Nanobody edits against a bacterial cupin domain-containing protein

Target, a cupin domain-containing protein: MTFEPCSRSDWHTHPLGQTLIVTSGCGLHQRWGGAIEEIRLGDVVTVGPDEKHWHGAAPTTAMTHIAIQEALDGRAVDWLEKVSDEQYEGERAAASADDE

Starting nanobody, numbered sequentially along the chain: QVQLQESGGGLVQAGGSLRLSCAASGRTEGLIVQGWFRKAPGKEREFVAAIVYDLDIIYYADSVKGRFAFSRDNAKNTVYLQMNSLKPEDTAVYYCVAIIEEEEEDGGTELYNYWGQGTQVTVSS

A model of the two together, with the target as the first chain:
């Protein structure tokens, strides 16, 4: 799956969790209630069952990933609301936690 | 259809080693990822290691980096996981996974996840 710069998924959950393998570019992911984290080539991102999150590309760089998940009774994902521009521009973990 | 056969599990003492194998057979055209997940009692299935074939890049979970080594034999469509310095927390059923890109009838492509039956690894203290 490739996201163009600034594009992103809706908020969503996976009944049995999801693993993302980042294969190109620079992306973003956010767990509900958490800070936005950058993800890059070489990163593996995991989310637990029913954990609300989104992922997409950074503002300046496309991102490609491979998703691995199991279906529960034929259901692999529950799509929720769109990620607003305000949410997408929200608090960055790397920017606030980068202490040098 | 793709079939995945895991082998190499067993009982080992902490600090020991095991080597897992996963052979892929059947229609393996379009194979893009092959790797390993594990499921411990009371825990969610977690990623261990995988290769993305067209990049020739191996990914590891942080919990196993430096202890587990992934390798492959392309002639046999087989991947291996050499597990060293094993800890009781590595006890789990280890599952092979394969991601296959398959053509749809409308000319597009879709990614399918195939899972093996699992092999038990038990690390005693």
């Amino acid at each position: 799956m490739t996201f163009e710069p600034c594009s992103r998924s809706d908020w969503h959950t996976h009944p049995l969790g999801q693993t993302l393998i980042v294969t190109s570019g620079c992306g973003l992911h956010q767990r509900w209630g958490g800070a936005i984290e950058e993800i890059r080539l070489g990163d593996v991102v995991t989310v637990g069952p029913d954990e609300k999150h989104w992922h997409g590309a950074a503002p300046t760089t496309a991102m490609t990933h491979i998703a691995i998940q199991e279906a529960l009774d034929g259901r692999a994902v529950d799509w929720l609301e769109k990620v607003s521009d305000e949410q997408y521009e929200g608090e960055r973990a790397a920017a606030s936690a980068d202490d040098e | 259809q793709v079939q995945l056969q895991e082998s190499g599990g067993g009982l080992v003492q902490a600090g020991g080693s095991l080597r897992l194998s996963c052979a892929a057979s059947g229609r393996t055209e379009g194979l893009i990822v092959q790797g390993w997940f594990r499921k411990a009692p009371g825990k969610e299935r977690e990623f261990v290691a995988a290769i993305v074939y067209d990049l020739d890049i191996i990914y590891y979970a942080d919990s196993v980096k430096g202890r587990f080594a992934f390798s492959r034999d392309n002639a046999k469509n087989t991947v291996y996981l050499q597990m060293n310095s094993l800890k009781p927390e590595d006890t789990a059923v280890y599952y092979c996974v394969a991601i296959i890109e398959e053509e749809e009838e409308d000319g597009g492509t879709e990614l399918y996840n195939y899972w093996g039956q699992g092999t038990q690894v038990t690390v005693s203290s």

All structures here are modeled, and every statement about binding is a prediction from those models, not a measurement.

1. How does the starting design, the first baseline, respond to A50G and Y59F in CDR2 with N113Y in CDR3? Ala50 grazes target Ile21. Tyr59 lies against target Ile21, Val22, Gly42 and Val44 and hydrogen-bonds to the Val22 backbone, while Asn113 bonds to the backbone of target Gln69. The mutant is predicted to bind worse. Gly50 makes no steady contact, Tyr113 bonds to the target Ala67 backbone instead, and Phe59 loses Val22 but keeps its other neighbors. The missing hydroxyl is a plausible cost, though the edits are not separated.

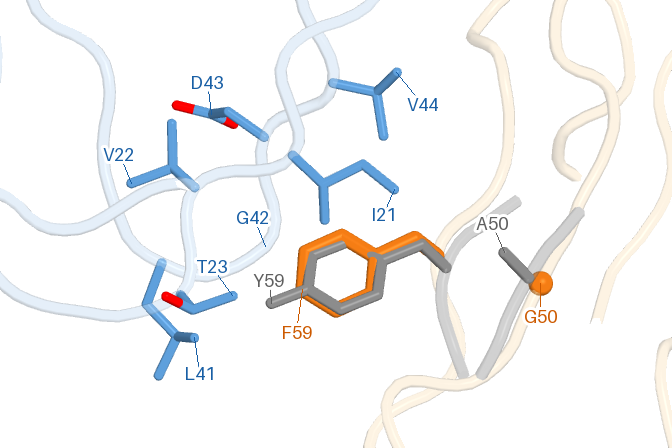
Y59F and A50G near target Ile21, Val22, Gly42 and Val44, with old side chains gray, new ones orange and target residues blue. Throughout, dashed lines are the polar contacts of just the one model drawn; some don't hold up in repeat predictions, and the text doesn't count them.

2. What follows from A50S, V52W and V97I? In CDR2, Ala50 brushes target Ile21 and Val52 rests on target Thr23 and Ile66; in CDR3, Val97 just reaches target Ile68. Predicted affinity is far lower. The model cannot place the nanobody with confidence, so there are no new contacts to read. All the replacements are larger, tryptophan especially, and may crowd the target's strands.

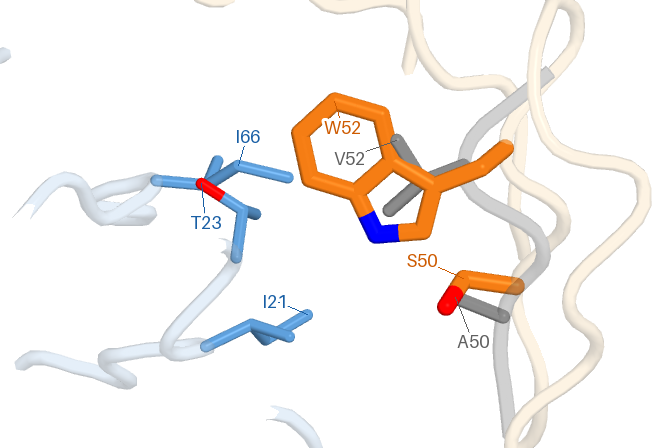
V52W and A50S beside target Ile21, Thr23 and Ile66.

3. Do the hydrophobic edits A50I, Y59M and V97F suit this surface? Ala50 and Val97 lightly touch target Ile21 and Ile68, respectively, and Tyr59 bonds to the target Val22 backbone. This mutant is predicted to bind much worse, and no reliable complex emerges. Methionine cannot replace the tyrosine hydroxyl, and light contact at binder positions 50 and 97 need not mean spare room.

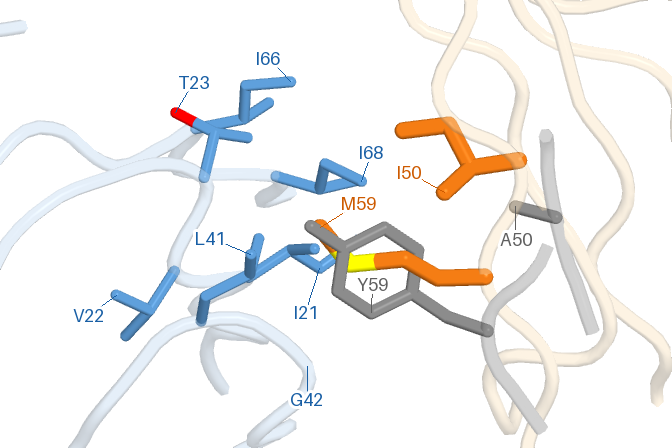
Y59M and A50I with target Ile21, Val22, Gly42 and Ile66.

4. What happens with I32V in CDR1 and Y59G? Ile32 skims target Ile66, while Tyr59 spans target Ile21, Gly42 and Val44 and bonds to Val22. Predicted affinity is lower, and the binding position is uncertain. Glycine removes both ring and hydroxyl, which seems a likelier cause than trimming a methyl group from Ile32.

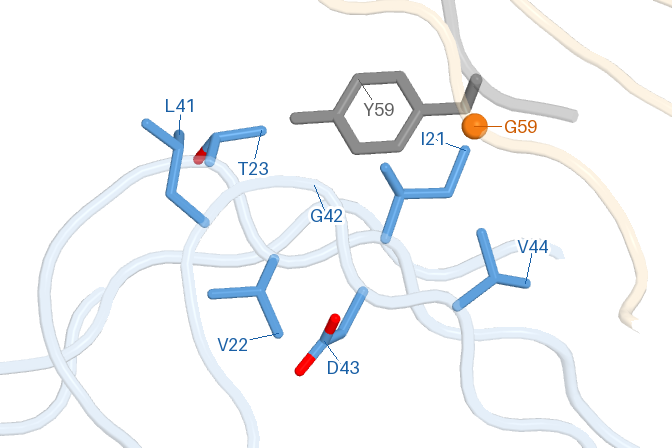
Y59G opposite target Ile21, Val22, Gly42 and Val44.

5. Neither Gln34 in CDR1 nor Leu111 in CDR3 holds a steady target contact, so what do Q34M and L111E do? The mutant is predicted to bind better and becomes the baseline, carrying both edits forward. Glu111 hydrogen-bonds to the backbone of target Met1, while Met34 makes no lasting contact. Tyr59 no longer packs against target Val22 but keeps its bond there. The carboxylate may supply a polar anchor that leucine cannot, although an indirect effect of Met34 is possible.

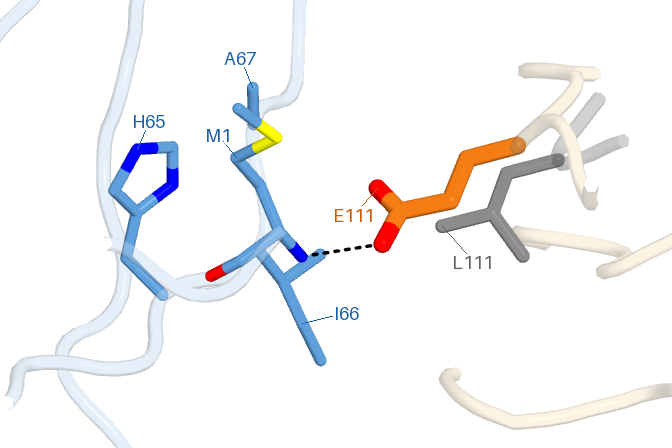
L111E near target Met1, His65, Ile66 and Ala67.

6. How does CDR3 take I99K and E111Y? In the baseline, Ile99 sits on target Ile66 and Ile68, and Glu111 bonds to the target Met1 backbone. Predicted affinity is lower. Lys99 keeps Ile66 and bonds to the target Ala67 backbone but gives up Ile68, and Tyr111 has no steady partner. The new bond apparently cannot repay the lost anchor and the placement of a charge beside hydrophobic side chains.

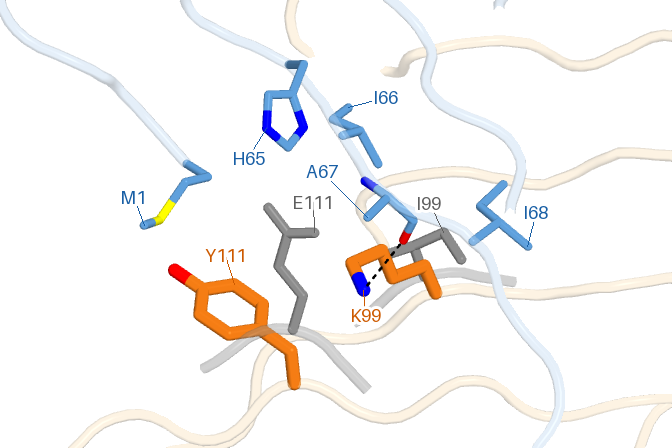
I99K and E111Y beside target Met1, Ile66, Ala67 and Ile68.

7. What is the effect of Y59V with E111R? Tyr59 and Glu111 bond to the target backbone at Val22 and Met1, respectively. The pair is predicted to bind worse. Val59 still meets target Ile21, Gly42 and Val44, but Arg111 only grazes target Met1, His65 and Ile66, and binder Ile99 slips off Ile66. Both edited positions lose their backbone bonds, suggesting that packing alone is a poor substitute.

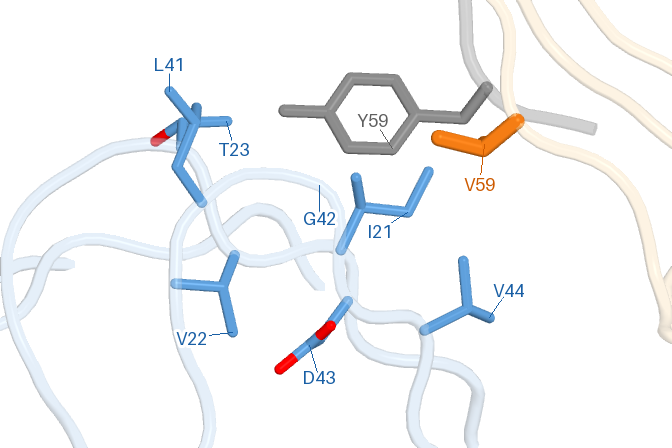
Y59V facing target Ile21, Val22, Gly42 and Val44.

8. What comes of the aromatic edits L55Y and V97W? Leu55 in CDR2 leans on target Thr23, and Val97 brushes target Ile68. Predicted affinity is much lower, with no dependable placement on the target. Every enlargement of Val97 so far accompanies a large drop, so crowding there is a reasonable suspicion, though Tyr55 may contribute.

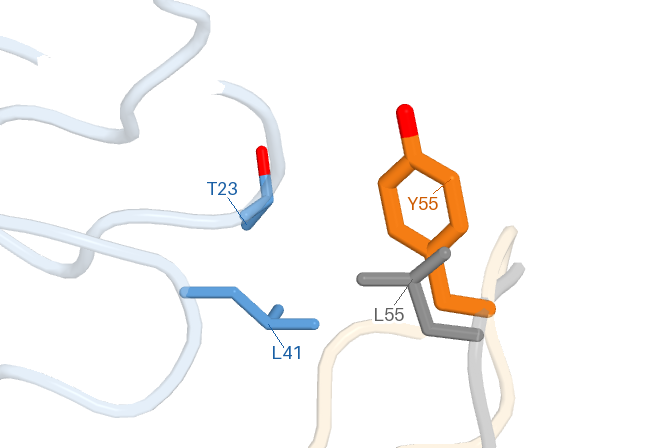
L55Y next to target Thr23 and Leu41.

9. Where do I57R and I99V lead? Ile57 in CDR2 just touches target Leu41, and Ile99 covers target Ile66 and Ile68. This mutant is predicted to bind better, and both edits enter the baseline. Arg57 only skims target Leu41 and Gly42, while Val99 keeps both isoleucines. Binder Ile32 and Glu111 now pack against target Ile66, and binder Val97 against Ile68. The smaller valine may let its neighbors settle closer, but its effect is not isolated from the arginine's.

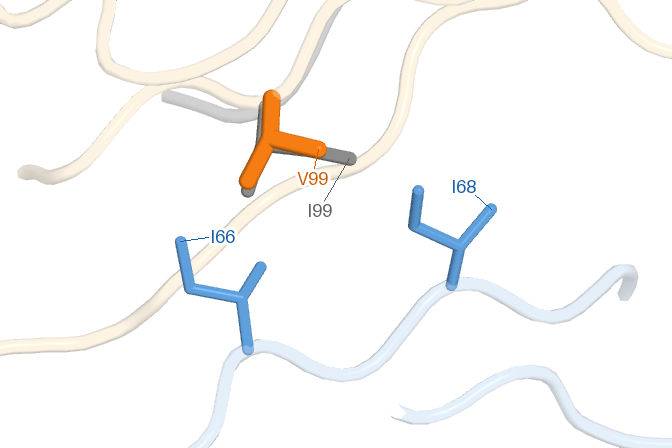
I99V against target Ile66 and Ile68.

10. Do the conservative edits L55I and R57K matter? Leu55 contacts target Thr23, and Arg57 is loosely next to target Leu41 and Gly42. Predicted affinity is about the same, so the baseline stands. Ile55 retains Thr23, and Lys57 rests against Leu41. Each edit preserves the chemical character of its position, which probably explains the tolerance.

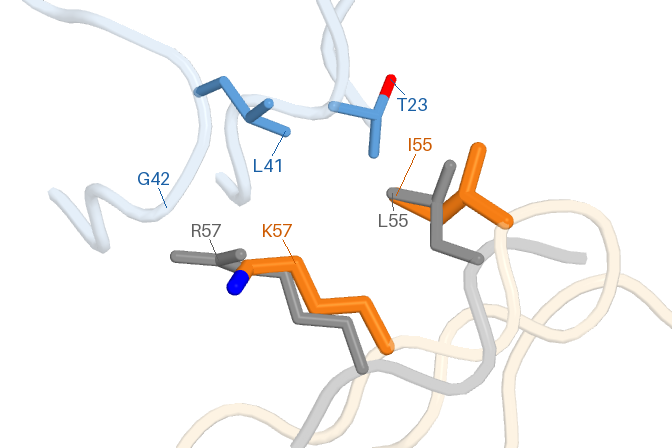
L55I and R57K near target Thr23, Leu41 and Gly42.

11. How do I32T, Y59L and N113L fare? Ile32 lies on target Ile66, and Tyr59 bonds to the target Val22 backbone. Asn113 by now bonds to the backbone of target Ala67 and Gln69 and touches Ile68. The mutant is predicted to bind far worse. Thr32 loses its contact, Leu59 keeps only target Gly42 and Val44, and Leu113 only Ile68. Binder Val52 and Val97 also lose their packing. Leucine side chains cannot hydrogen-bond, and threonine is less hydrophobic than isoleucine, so the interface probably loosens in several places.

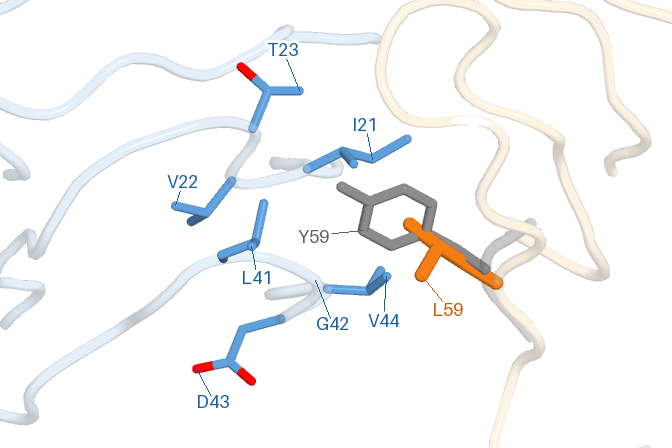
Y59L with target Ile21, Val22, Gly42 and Val44.

12. What about I32K, L55F and Y59K? Ile32 meets target Ile66, Leu55 meets target Thr23, and Tyr59 covers target Ile21, Gly42 and Val44 while bonding to Val22. Predicted affinity is far lower. Lys32 hardly reaches Ile66, though Phe55 keeps Thr23. Lys59 bonds to the Gly42 backbone and retains Val44 but loses Ile21 and Val22. Binder Arg45, Phe47 and Val52 shed packing too. Charged lysines likely suit these mostly nonpolar patches poorly.

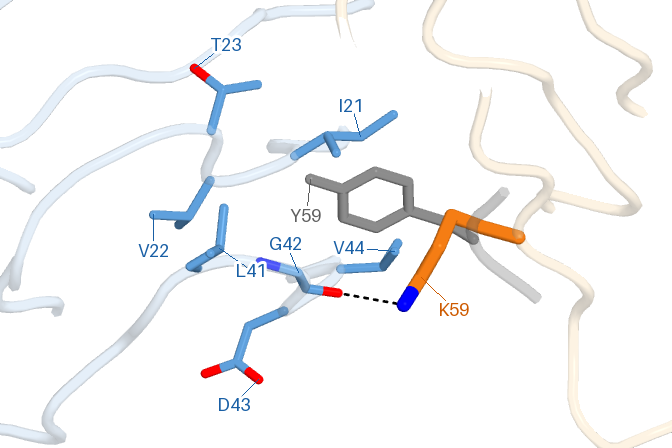
Y59K beside target Ile21, Val22, Gly42 and Val44.

13. What do V97Y and E111D change? Val97 rests on target Ile68, while Glu111 in this baseline lies against target Ile66 and bonds to the Ala67 backbone. The mutant is predicted to bind much worse. Tyr97 still contacts Ile68, but Asp111 merely brushes target Met1, and binder Arg45 stops packing against target Glu70. Aspartate keeps the charge yet may be too short to reach the backbone, and the ring at position 97 may add strain.

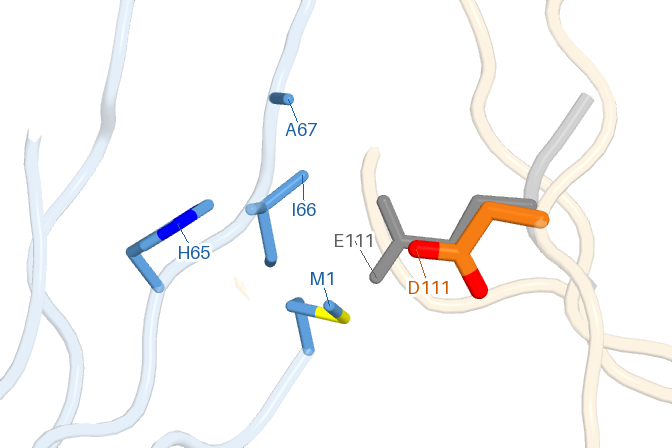
E111D near target Met1, His65, Ile66 and Ala67.

14. How does A50Y combine with N113M? Ala50 grazes target Ile21, and Asn113 bonds to the target backbone at Ala67 and Gln69. Predicted affinity is far lower, and the model settles on no trustworthy arrangement. Methionine lacks the amide for those bonds, and tyrosine may not fit where alanine does. Either could be responsible.

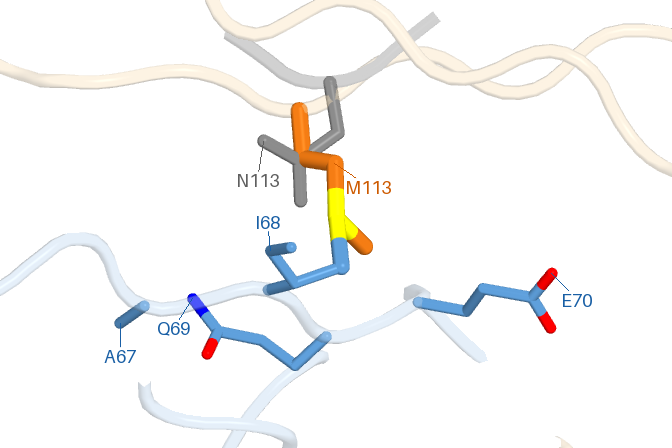
N113M alongside target Ala67, Ile68, Gln69 and Glu70.

15. What results from V33I with Y59F? Val33 in CDR1 presses on target Ile66, and Tyr59 bonds to the target Val22 backbone. This pair is predicted to bind worse. Ile33 stays on Ile66 and Phe59 keeps target Ile21, Gly42 and Val44, but the Val22 bond disappears, as does the bond from binder Glu111 to target Ala67. As in the first mutant, the hydroxyl seems to matter, though extra bulk at position 33 could also disturb Glu111.

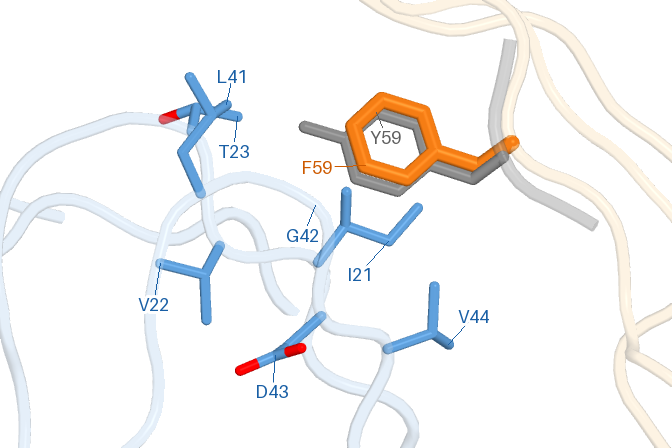
Y59F opposite target Ile21, Val22, Gly42 and Val44.

16. What happens with G30N, V33A and E110Y? Val33 sits on target Ile66, whereas Gly30 in CDR1 and Glu110 in CDR3 have no steady target contact. Predicted affinity is higher, and all three edits join the baseline. Ala33 only skims Ile66, binder Glu111 stops packing against it, and neither Asn30 nor Tyr110 finds a lasting partner. The contacts do not explain the gain.

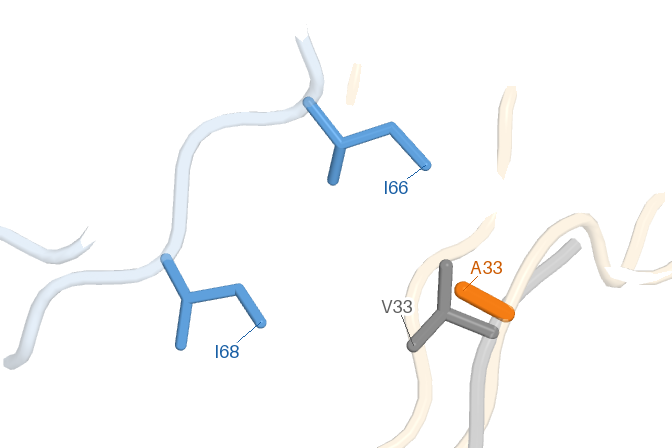
V33A beside target Ile66 and Ile68.

17. How does CDR2 respond to R57P and Y59M? Arg57 brushes target Leu41 and Gly42, and Tyr59 holds target Ile21, Val22, Gly42 and Val44. The mutant is predicted to bind worse. Pro57 makes no steady contact, and Met59 loses Ile21 and the Val22 bond, although binder Leu55 gains target Leu41 and Glu111 regains target Ile66. Losing tyrosine is again a likely cost, and proline may also constrain the backbone.

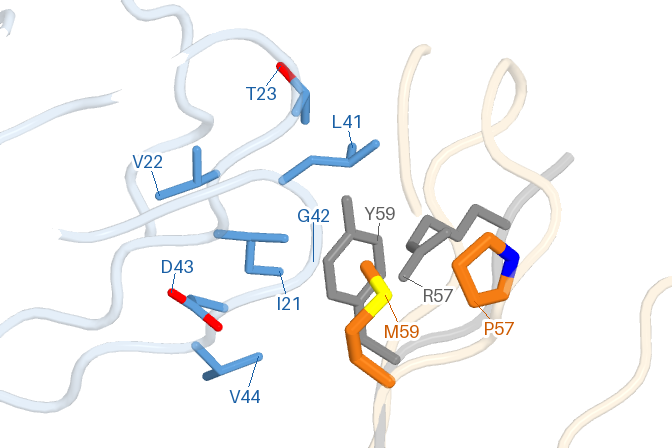
Y59M and R57P near target Ile21, Val22, Leu41, Gly42 and Val44.

18. Do Y53F and D54E alter anything? Neither Tyr53 nor Asp54 in CDR2 steadily touches the target. Predicted affinity is essentially unchanged, and the baseline is kept. Phe53 and Glu54 also stay out of contact, so these mild edits probably have little to disturb.

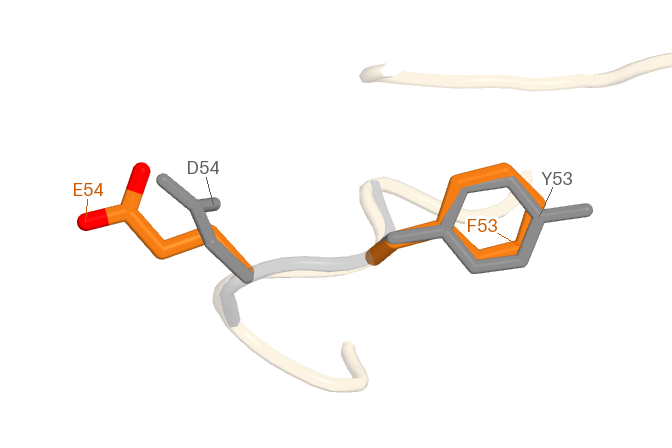
Y53F and D54E, with no target residue close enough to draw.

The best design overall is mutant 16, which carries G30N, V33A, Q34M, I57R, I99V, E110Y and L111E. Its modeled interface is confident, and it is predicted to bind far better than the starting nanobody.

Final sequence: QVQLQESGGGLVQAGGSLRLSCAASGRTENLIAMGWFRKAPGKEREFVAAIVYDLDRIYYADSVKGRFAFSRDNAKNTVYLQMNSLKPEDTAVYYCVAVIEEEEEDGGTYEYNYWGQGTQVTVSS

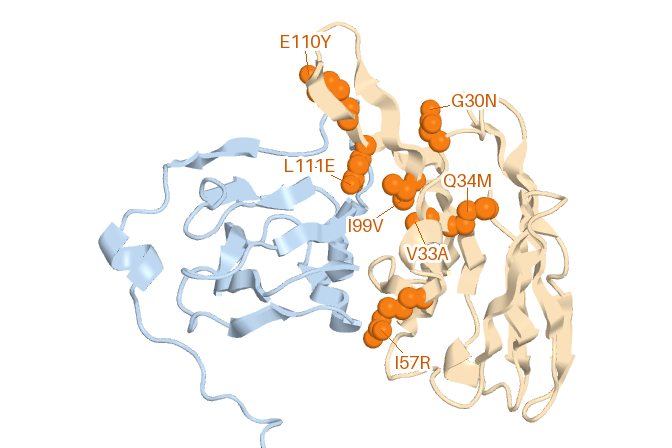
The final complex, with the target pale blue, the binder pale orange and side chains that differ from the start as orange spheres.

Against this target, the predictions favor compact hydrophobic side chains over the strands, joined by hydrogen bonds to the backbone. Binder Ile32 and Val52 cover target Ile66, Val97 covers Ile68, Val99 meets both, and Val52 and Leu55 rest on target Thr23. The framework, never edited, adds Phe37, Phe47 and Trp115 across target Thr19, Val44 and Ile68, Glu44 against target Pro49, and a salt bridge from Arg45 to target Glu70.

For the backbone bonds, the predictions favor tyrosine at binder position 59, pairing ring packing with a bond to target Val22; glutamate at 111, reaching target Met1 and Ala67; and asparagine at 113, reaching target Ala67 and Gln69. They disfavor replacing these residues or Ala50, enlarging Val97, placing tryptophan at 52, or putting lysine at 32 or 99. Conservative edits at 53, 54, 55 and 57 appear tolerated. Because every mutant combines edits, these preferences are inferred from patterns, with the most repeated support for keeping Tyr59.